Client: The target is a winged helix DNA-binding protein from an Armatimonadota bacterium.

Target sequence: MSQSPDKMEITGWQLVEGVWGFLNVVFDHACPVLDKHGLHQKSLVLLALLNVADTAQELARLLRTPSSSLSYLLKEMEEKGLIERTIDARDKRKFRFVRTPKGDAAHEAGRDAINAAVAERFAALSDDEQRTLKAALPLLHRLQ

Starting nanobody sequence: EVQLVESGGGLVQAGGSLRLSCVASGITIENDYMAWYRQPPGNERDWVATILDDIIEYADSVKGRFTVSRDNAKNTLYLQMNSLEPEDTATYYCWDYDNFIWGQGTLVTVSS

Predicted structure:
């Protein structure tokens, strides 16, 4: 019974490596802007997720990160003035999180830096090649 | 304040039609990567359709019956639903992948 050669999906690993590599290049390029605003990859995503969730439990689930790691992230972001917590009016043992005005500005600047980094990399591609990558986006989302 | 607001849901007989609207405020959704999802009673949210520029995709269960369109002048995403079936009963949501924001949902009930 052949196991190793039949189960090695080089195309699968090549896809993962390609996506990982591109993601790293984009964030390396955006890093100066992110640093200026006290951001890193996870904190930028958390700022965006505050549009759809405001409790630590929901945010941890959406970020796919352990509760303890999320607690450290939230504390870091509060200390930087990017978010603030409030006590839930109906359950005084629960906290709700919202962006501050500084957090709103950081979110916008971080999103713009990511978009600029991607645009710079895409400038080397033809229109047809860019369209091919665009068409892949819905497929990638459906696989999640 | 940034929000997406769905409307146009309601009670309709099987075979009927509805048009849902998703109006954006506080942001412009022109050229945004948008989707429609639905959540049947007691079930998880299911993908219905996606629009990215001129690339439009539909779930197999709605192909040929549902049409997504966009009116940039009204900052609105539409879902035209024809030949409705009881299985289409759900709360329908629009989603903006660019801004990570959901609408509040609009309920569609299709009676047999």
């Amino acid at each position: 019974m052949s196991q190793s050669p039949d189960k090695m999906e080089i195309t699968g690993w090549q896809l993962v490596e390609g996506v990982w590599g591109f993601l790293n290049v984009v964030f390396d390029h955006a890093c100066p802007v992110l640093d200026k605003h006290g951001l890193h990859q996870k904190s930028l995503v958390l700022l965006a997720l505050l549009n759809v969730a405001d409790t630590a439990q929901e945010l941890a689930r959406l970020l796919r990160t352990p509760s303890s790691s999320l607690s450290y992230l939230l504390k870091e972001m509060e200390e930087k003035g990017l978010i603030e917590r409030t006590i839930d009016a109906r359950d005084k043992r629960k906290f709700r999180f919202v962006r501050t005005p500084k957090g709103d500005a950081a979110h916008e600047a971080g999103r713009d830096a990511i978009n600029a980094a991607v645009a710079e990399r895409f400038a080397a591609l033809s229109d047809d090649e860019q369209r091919t990558l665009k068409a892949a986006l819905p497929l990638l989302h459906r696989l999640q | 304040e940034v929000q997406l607001v769905e409307s146009g849901g309601g009670l309709v007989q099987a075979g009927g039609s509805l048009r849902l609207s998703c109006v954006a405020s506080g942001i412009t959704i022109e050229n945004d990567y948008m989707a429609w999802y639905r959540q049947p009673p007691g079930n998880e949210r299911d993908w219905v359709a996606t629009i990215l520029d001129d690339i439009i995709e539909y779930a197999d269960s709605v192909k040929g019956r549902f049409t997504v369109s966009r009116d940039n002048a009204k900052n609105t995403l539409y879902l035209q639903m024809n030949s409705l079936e009881p299985e289409d009963t759900a709360t329908y949501y629009c989603w903006d992948y660019d801004n990570f924001i959901w609408g509040q949902g609009t309920l569609v009930t299709v009676s047999s």

Consultant: All structures and binding outcomes here are computed predictions rather than measurements.

Client: Numbering each chain sequentially, what does Y33L/L52I do in the binder's CDR1 and CDR2?

Consultant: The starting nanobody has no reliable placement from which to read old contacts. The pair is predicted to improve binding, and this variant becomes the reference, the design that mutations build on. L33 rests against target P138 and H141, while I52 grazes target K134 and L137. Leucine may fit there better than the larger tyrosine, though neither mutation is tested alone.

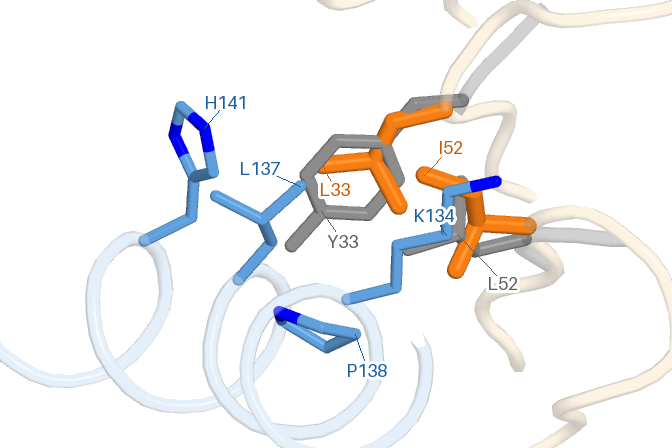
Y33L/L52I near target K134, L137, P138 and H141, with old side chains gray, new ones orange and target residues blue. Each close-up shows one of several predicted models, with close polar atoms joined by dashes; some don't hold up in repeat predictions, and the text doesn't count them.

Client: What about L33F/I55W? L33 meets target P138 and H141, and I55 in CDR2 lies against target R131, K134 and A135.

Consultant: Predicted binding is much weaker, so the reference stays. No convincing complex forms. Both mutations add aromatic bulk, which may crowd the target's helical surface.

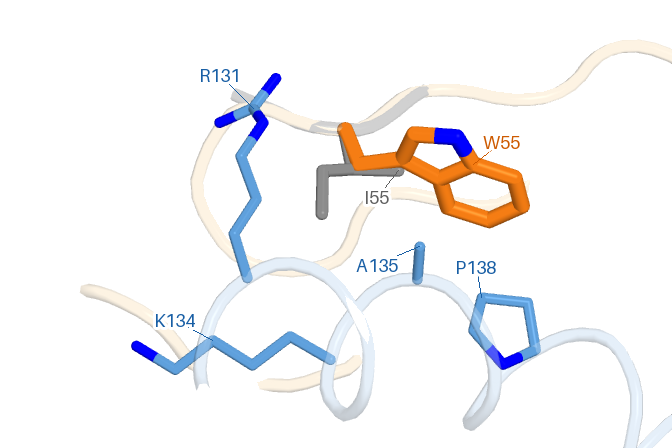
I55W overlaid on the reference pose, beside target R131, K134, A135 and P138.

Client: And D53Y/I55V/Y97F? Besides I55, this changes D53 in CDR2, salt-bridged to target K134, and Y97 in CDR3, which contacts target H141.

Consultant: It is predicted to impair binding severely and is dropped. The nanobody's placement becomes uncertain. Losing the negative charge opposite K134 is a plausible cause, but trimming the other two side chains could also matter.

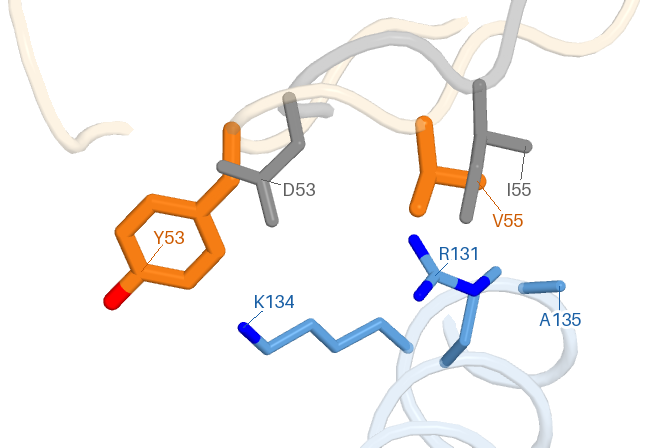
I55V and D53Y with target R131, K134 and A135.

Client: How does D54E/Y97L/N99L fare? D54 forms a salt bridge with target R131, and Y97 touches target H141. N99 hydrogen-bonds to target R111 and, through its backbone, to target N51.

Consultant: Predicted binding is far weaker, with no dependable pose, and the reference holds. Leucine lacks asparagine's hydrogen-bonding side chain and tyrosine's ring, while glutamate keeps the charge but extends its reach. Any of these might be responsible.

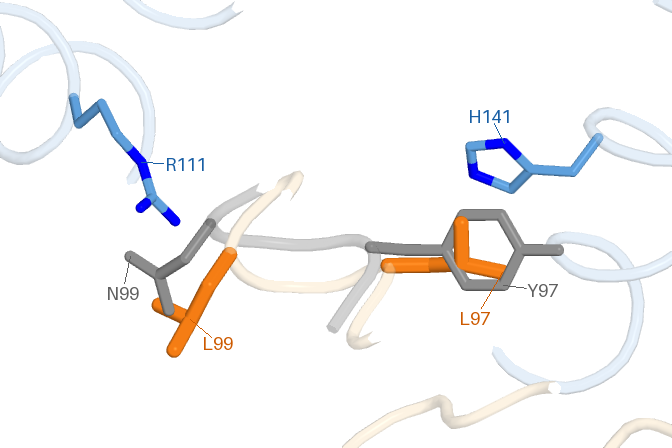
N99L and Y97L with target R111 and H141.

Client: D53I/D54P/D98A replaces the partners of target K134 and R131, plus D98 in CDR3, whose backbone hydrogen-bonds to target R111. What happens?

Consultant: The set is predicted to impair binding greatly and is not kept. No clear binding mode emerges. Neither CDR2 replacement can form a salt bridge, and proline may also distort the loop.

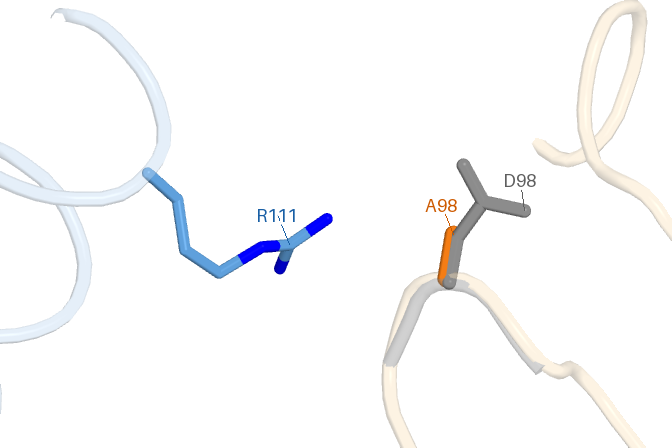
D98A overlaid on the reference pose, beside target R111.

Client: What about L33E/I52L/E57Y/F100L? L33 meets target P138 and H141, and I52 grazes target K134 and L137. E57 is salt-bridged to target R142, and F100 covers target A48 and L49.

Consultant: Predicted binding is much stronger, making this the reference. E33 keeps the old packing and adds a hydrogen bond to target H141. L52 settles against target K134 and P138. Y57 gives up the salt bridge, but lies on target P138 and L139 and hydrogen-bonds to the backbone of target A135. L100 retains phenylalanine's partners. Fuller CDR2 packing and the added hydrogen bonds probably help, though no single mutation can take the credit.

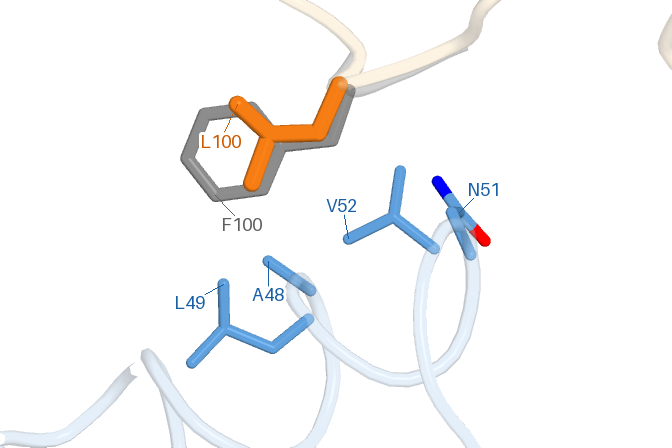
F100L with target A48, L49, N51 and V52.

Client: What does Y57E/I101G do? Y57 engages target A135, P138 and L139, while I101 in CDR3 only brushes target N51.

Consultant: It is predicted to impair binding sharply, so the reference stands. E57 finds no lasting contact, not even its earlier bridge to target R142, and G101 just reaches target V52. Losing tyrosine's ring and hydroxyl is the likely cost, although glycine may also loosen CDR3.

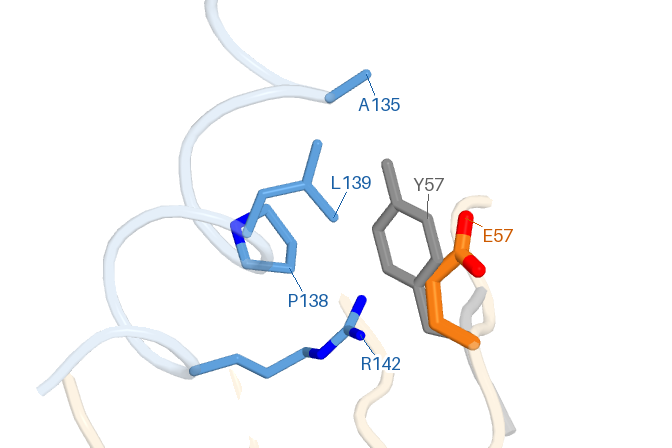
Y57E with target A135, P138, L139 and R142.

Client: And T50S/D53Y/Y57K/L100S? T50 and Y57 both contact target P138, D53 pairs with target K134, and L100 sits on target A48 and L49.

Consultant: Predicted binding is much weaker, and the variant is discarded. It cannot be placed reliably. The mutations remove an acid and reduce nonpolar surface in two loops, so several losses may combine.

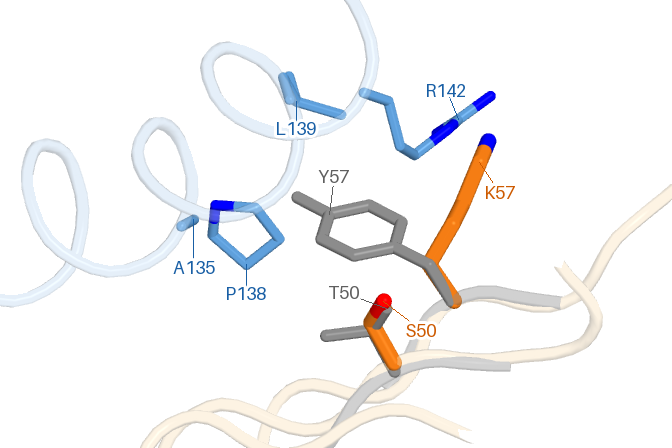
Y57K and T50S overlaid on the reference pose, near target A135, P138, L139 and R142.

Client: What of E33L/Y57T/L100F? E33 hydrogen-bonds to target H141, Y57 to target A135, and L100 touches target A48 and L49.

Consultant: Together they are predicted to impair binding heavily, leaving the reference in place. There is no trustworthy pose. L33 and F100 both appear in an earlier design that does dock, which casts suspicion on threonine, probably too short to replace tyrosine. Losing E33's hydrogen bond may contribute.

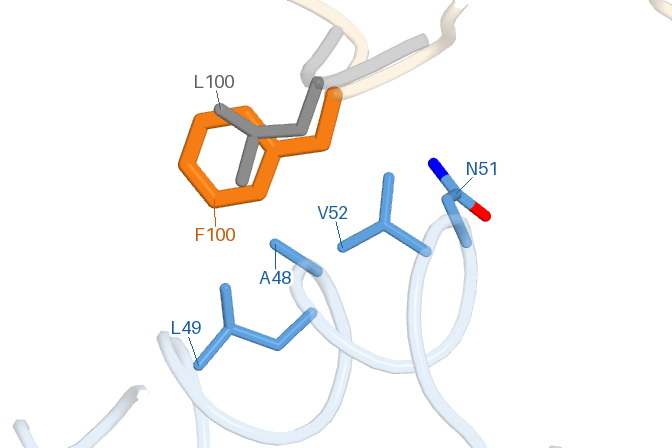
L100F beside target A48, L49, N51 and V52.

Client: W95L/Y97P/D98R lies wholly in CDR3. W95 contacts target V52, Y97 contacts target H141, and D98's backbone bonds to target R111. How does it do?

Consultant: Predicted binding is far weaker, with no settled complex, so none of it carries forward. Possible causes include a smaller side chain against target V52, a backbone constrained by proline and a positive charge near target R111.

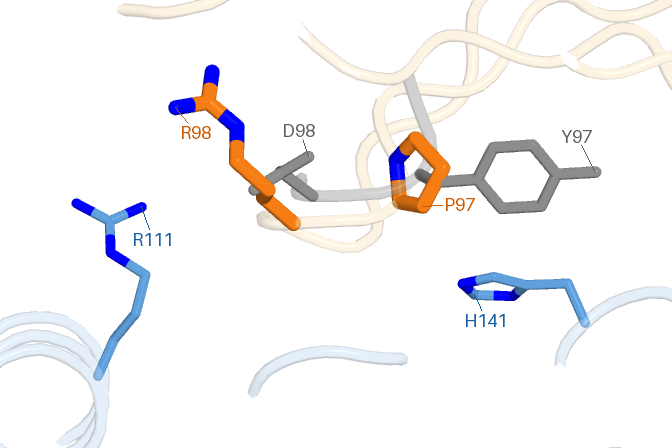
D98R and Y97P with target R111 and H141.

Client: And L52Q/D53E/W95M? L52 lies against target K134 and P138, D53 bridges to that same lysine, and W95 meets target V52.

Consultant: This is predicted to impair binding greatly, and the reference is retained. The pose is unresolved. Glutamine brings polarity to a packing position and methionine removes a broad ring, so the result cannot show whether the longer acid alone would be tolerated.

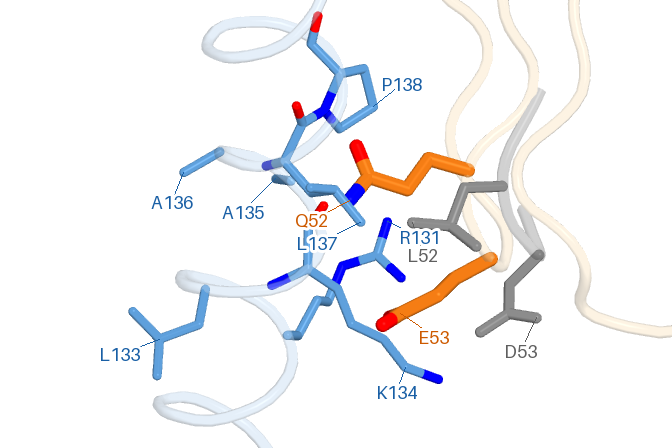
L52Q/D53E overlaid on the reference pose, with target residues including R131, K134, L137 and P138.

Client: What about E33L/I56T/Y57T/L100F? I56 has no stable contact. E33 and Y57 hydrogen-bond to target H141 and A135, and L100 covers target A48 and L49.

Consultant: Predicted binding is much weaker, and the variant is set aside without a credible pose. The other three mutations give the same result without I56T, so it offers no evident rescue.

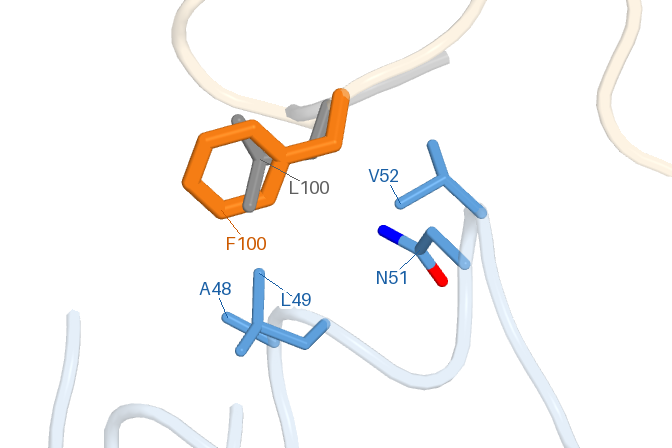
L100F near target A48, L49, N51 and V52.

Client: How does D32N/D98Y/I101L fare? D32 in CDR1 has no stable contact, D98's backbone bonds to target R111, and I101 brushes target N51.

Consultant: It is predicted to improve binding greatly and becomes the reference. Y98 keeps the backbone bond, lays its side chain against target R111 and hydrogen-bonds to target N115. Neither N32 nor L101 holds a steady contact. Aromatic rings pack well against arginine, so Y98 is a plausible contributor, but its effect is not separated from the other two.

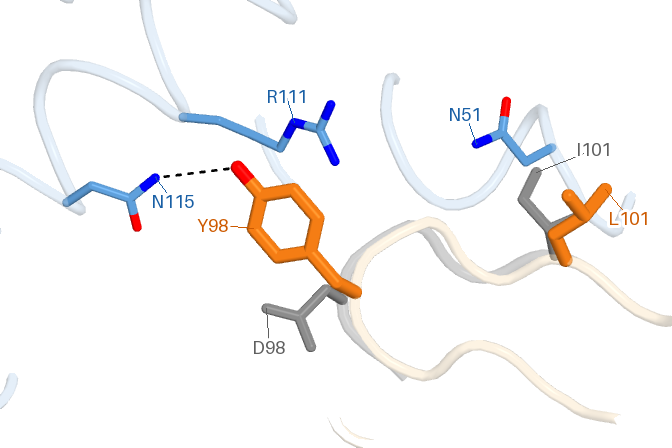
D98Y and I101L with target N51, R111 and N115.

Client: And I55T/Y57L/L100T? I55 rests on target R131, K134 and A135, Y57 on target P138 and L139, and L100 on target A48 and L49.

Consultant: Predicted binding is far weaker, so the reference stays. The nanobody shifts: T55 now meets target P138, T100 meets target V52, and D54 loses its bridge to target R131. L57 keeps the packing but lacks tyrosine's hydrogen bond to target A135. The replaced side chains may together hold the loops in register, supporting even an unmutated salt bridge.

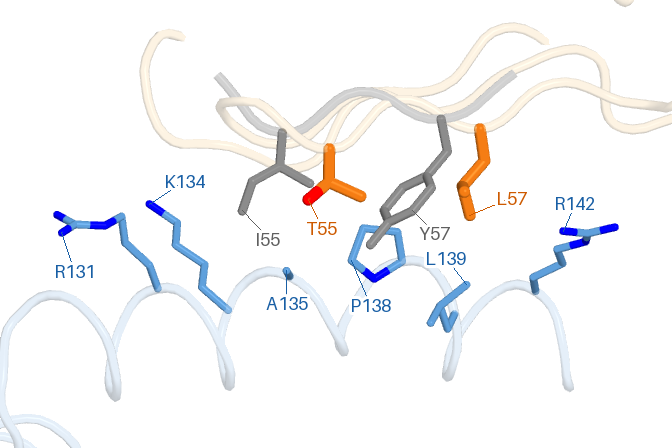
Y57L and I55T with target R131, K134, A135, P138, L139 and R142.

Client: What does L52Y/Y57V do? In this reference, L52 contacts target K134, L137 and P138, and Y57 engages target A135, P138 and L139.

Consultant: The pair is predicted to impair binding severely and is not adopted. Y52 keeps target K134 and L137 but loses P138, which V57 only skims. Binder E33 gains contact with target L137, apparently too little to offset the thinner packing around P138 and the missing hydrogen bond.

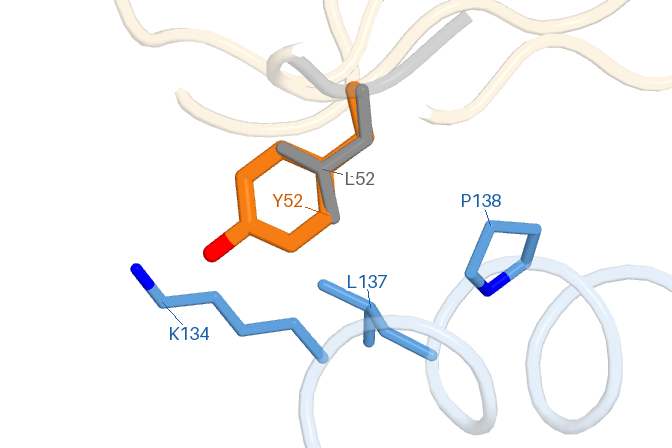
L52Y with target K134, L137 and P138.

Client: Which design is best overall?

Consultant: The reference established by D32N/D98Y/I101L. It has a confidently modelled interface and much stronger predicted binding than the start. Its net mutations are D32N/Y33E/E57Y/D98Y/F100L/I101L, with position 52 back at leucine.

Final sequence: EVQLVESGGGLVQAGGSLRLSCVASGITIENNEMAWYRQPPGNERDWVATILDDIIYYADSVKGRFTVSRDNAKNTLYLQMNSLEPEDTATYYCWDYYNLLWGQGTLVTVSS

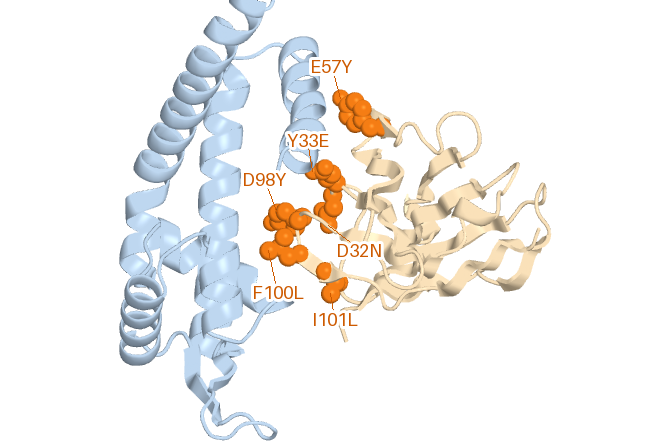
The whole final complex, with the target pale blue, the binder pale orange and side chains that differ from the start as orange spheres.

Client: What does this target want from a binder?

Consultant: The predictions favor nonpolar packing along the target's helical stretch from R131 to R142, flanked by polar partners. Binder T50, L52 and Y57 surround target P138, with Y57 also bonding to the backbone of target A135. I55 extends the packing, and framework W47 meets target R142. Acids suit binder positions 33, 53 and 54, opposite target H141, K134 and R131 respectively.

In CDR3, they favor hydrophobic W95 and L100 against target V52, A48 and L49, and aromatic Y97 against target H141. Y98 and N99 supply hydrogen bonds around target R111, N115 and N51.

They disfavor variants that remove the CDR2 acids, replace Y57, put bulky rings at 33, 52 or 55, shrink W95, put small polar residues at 55 or 100, or add proline to the contact loops. Because every variant combines mutations, these preferences for individual positions remain inferences.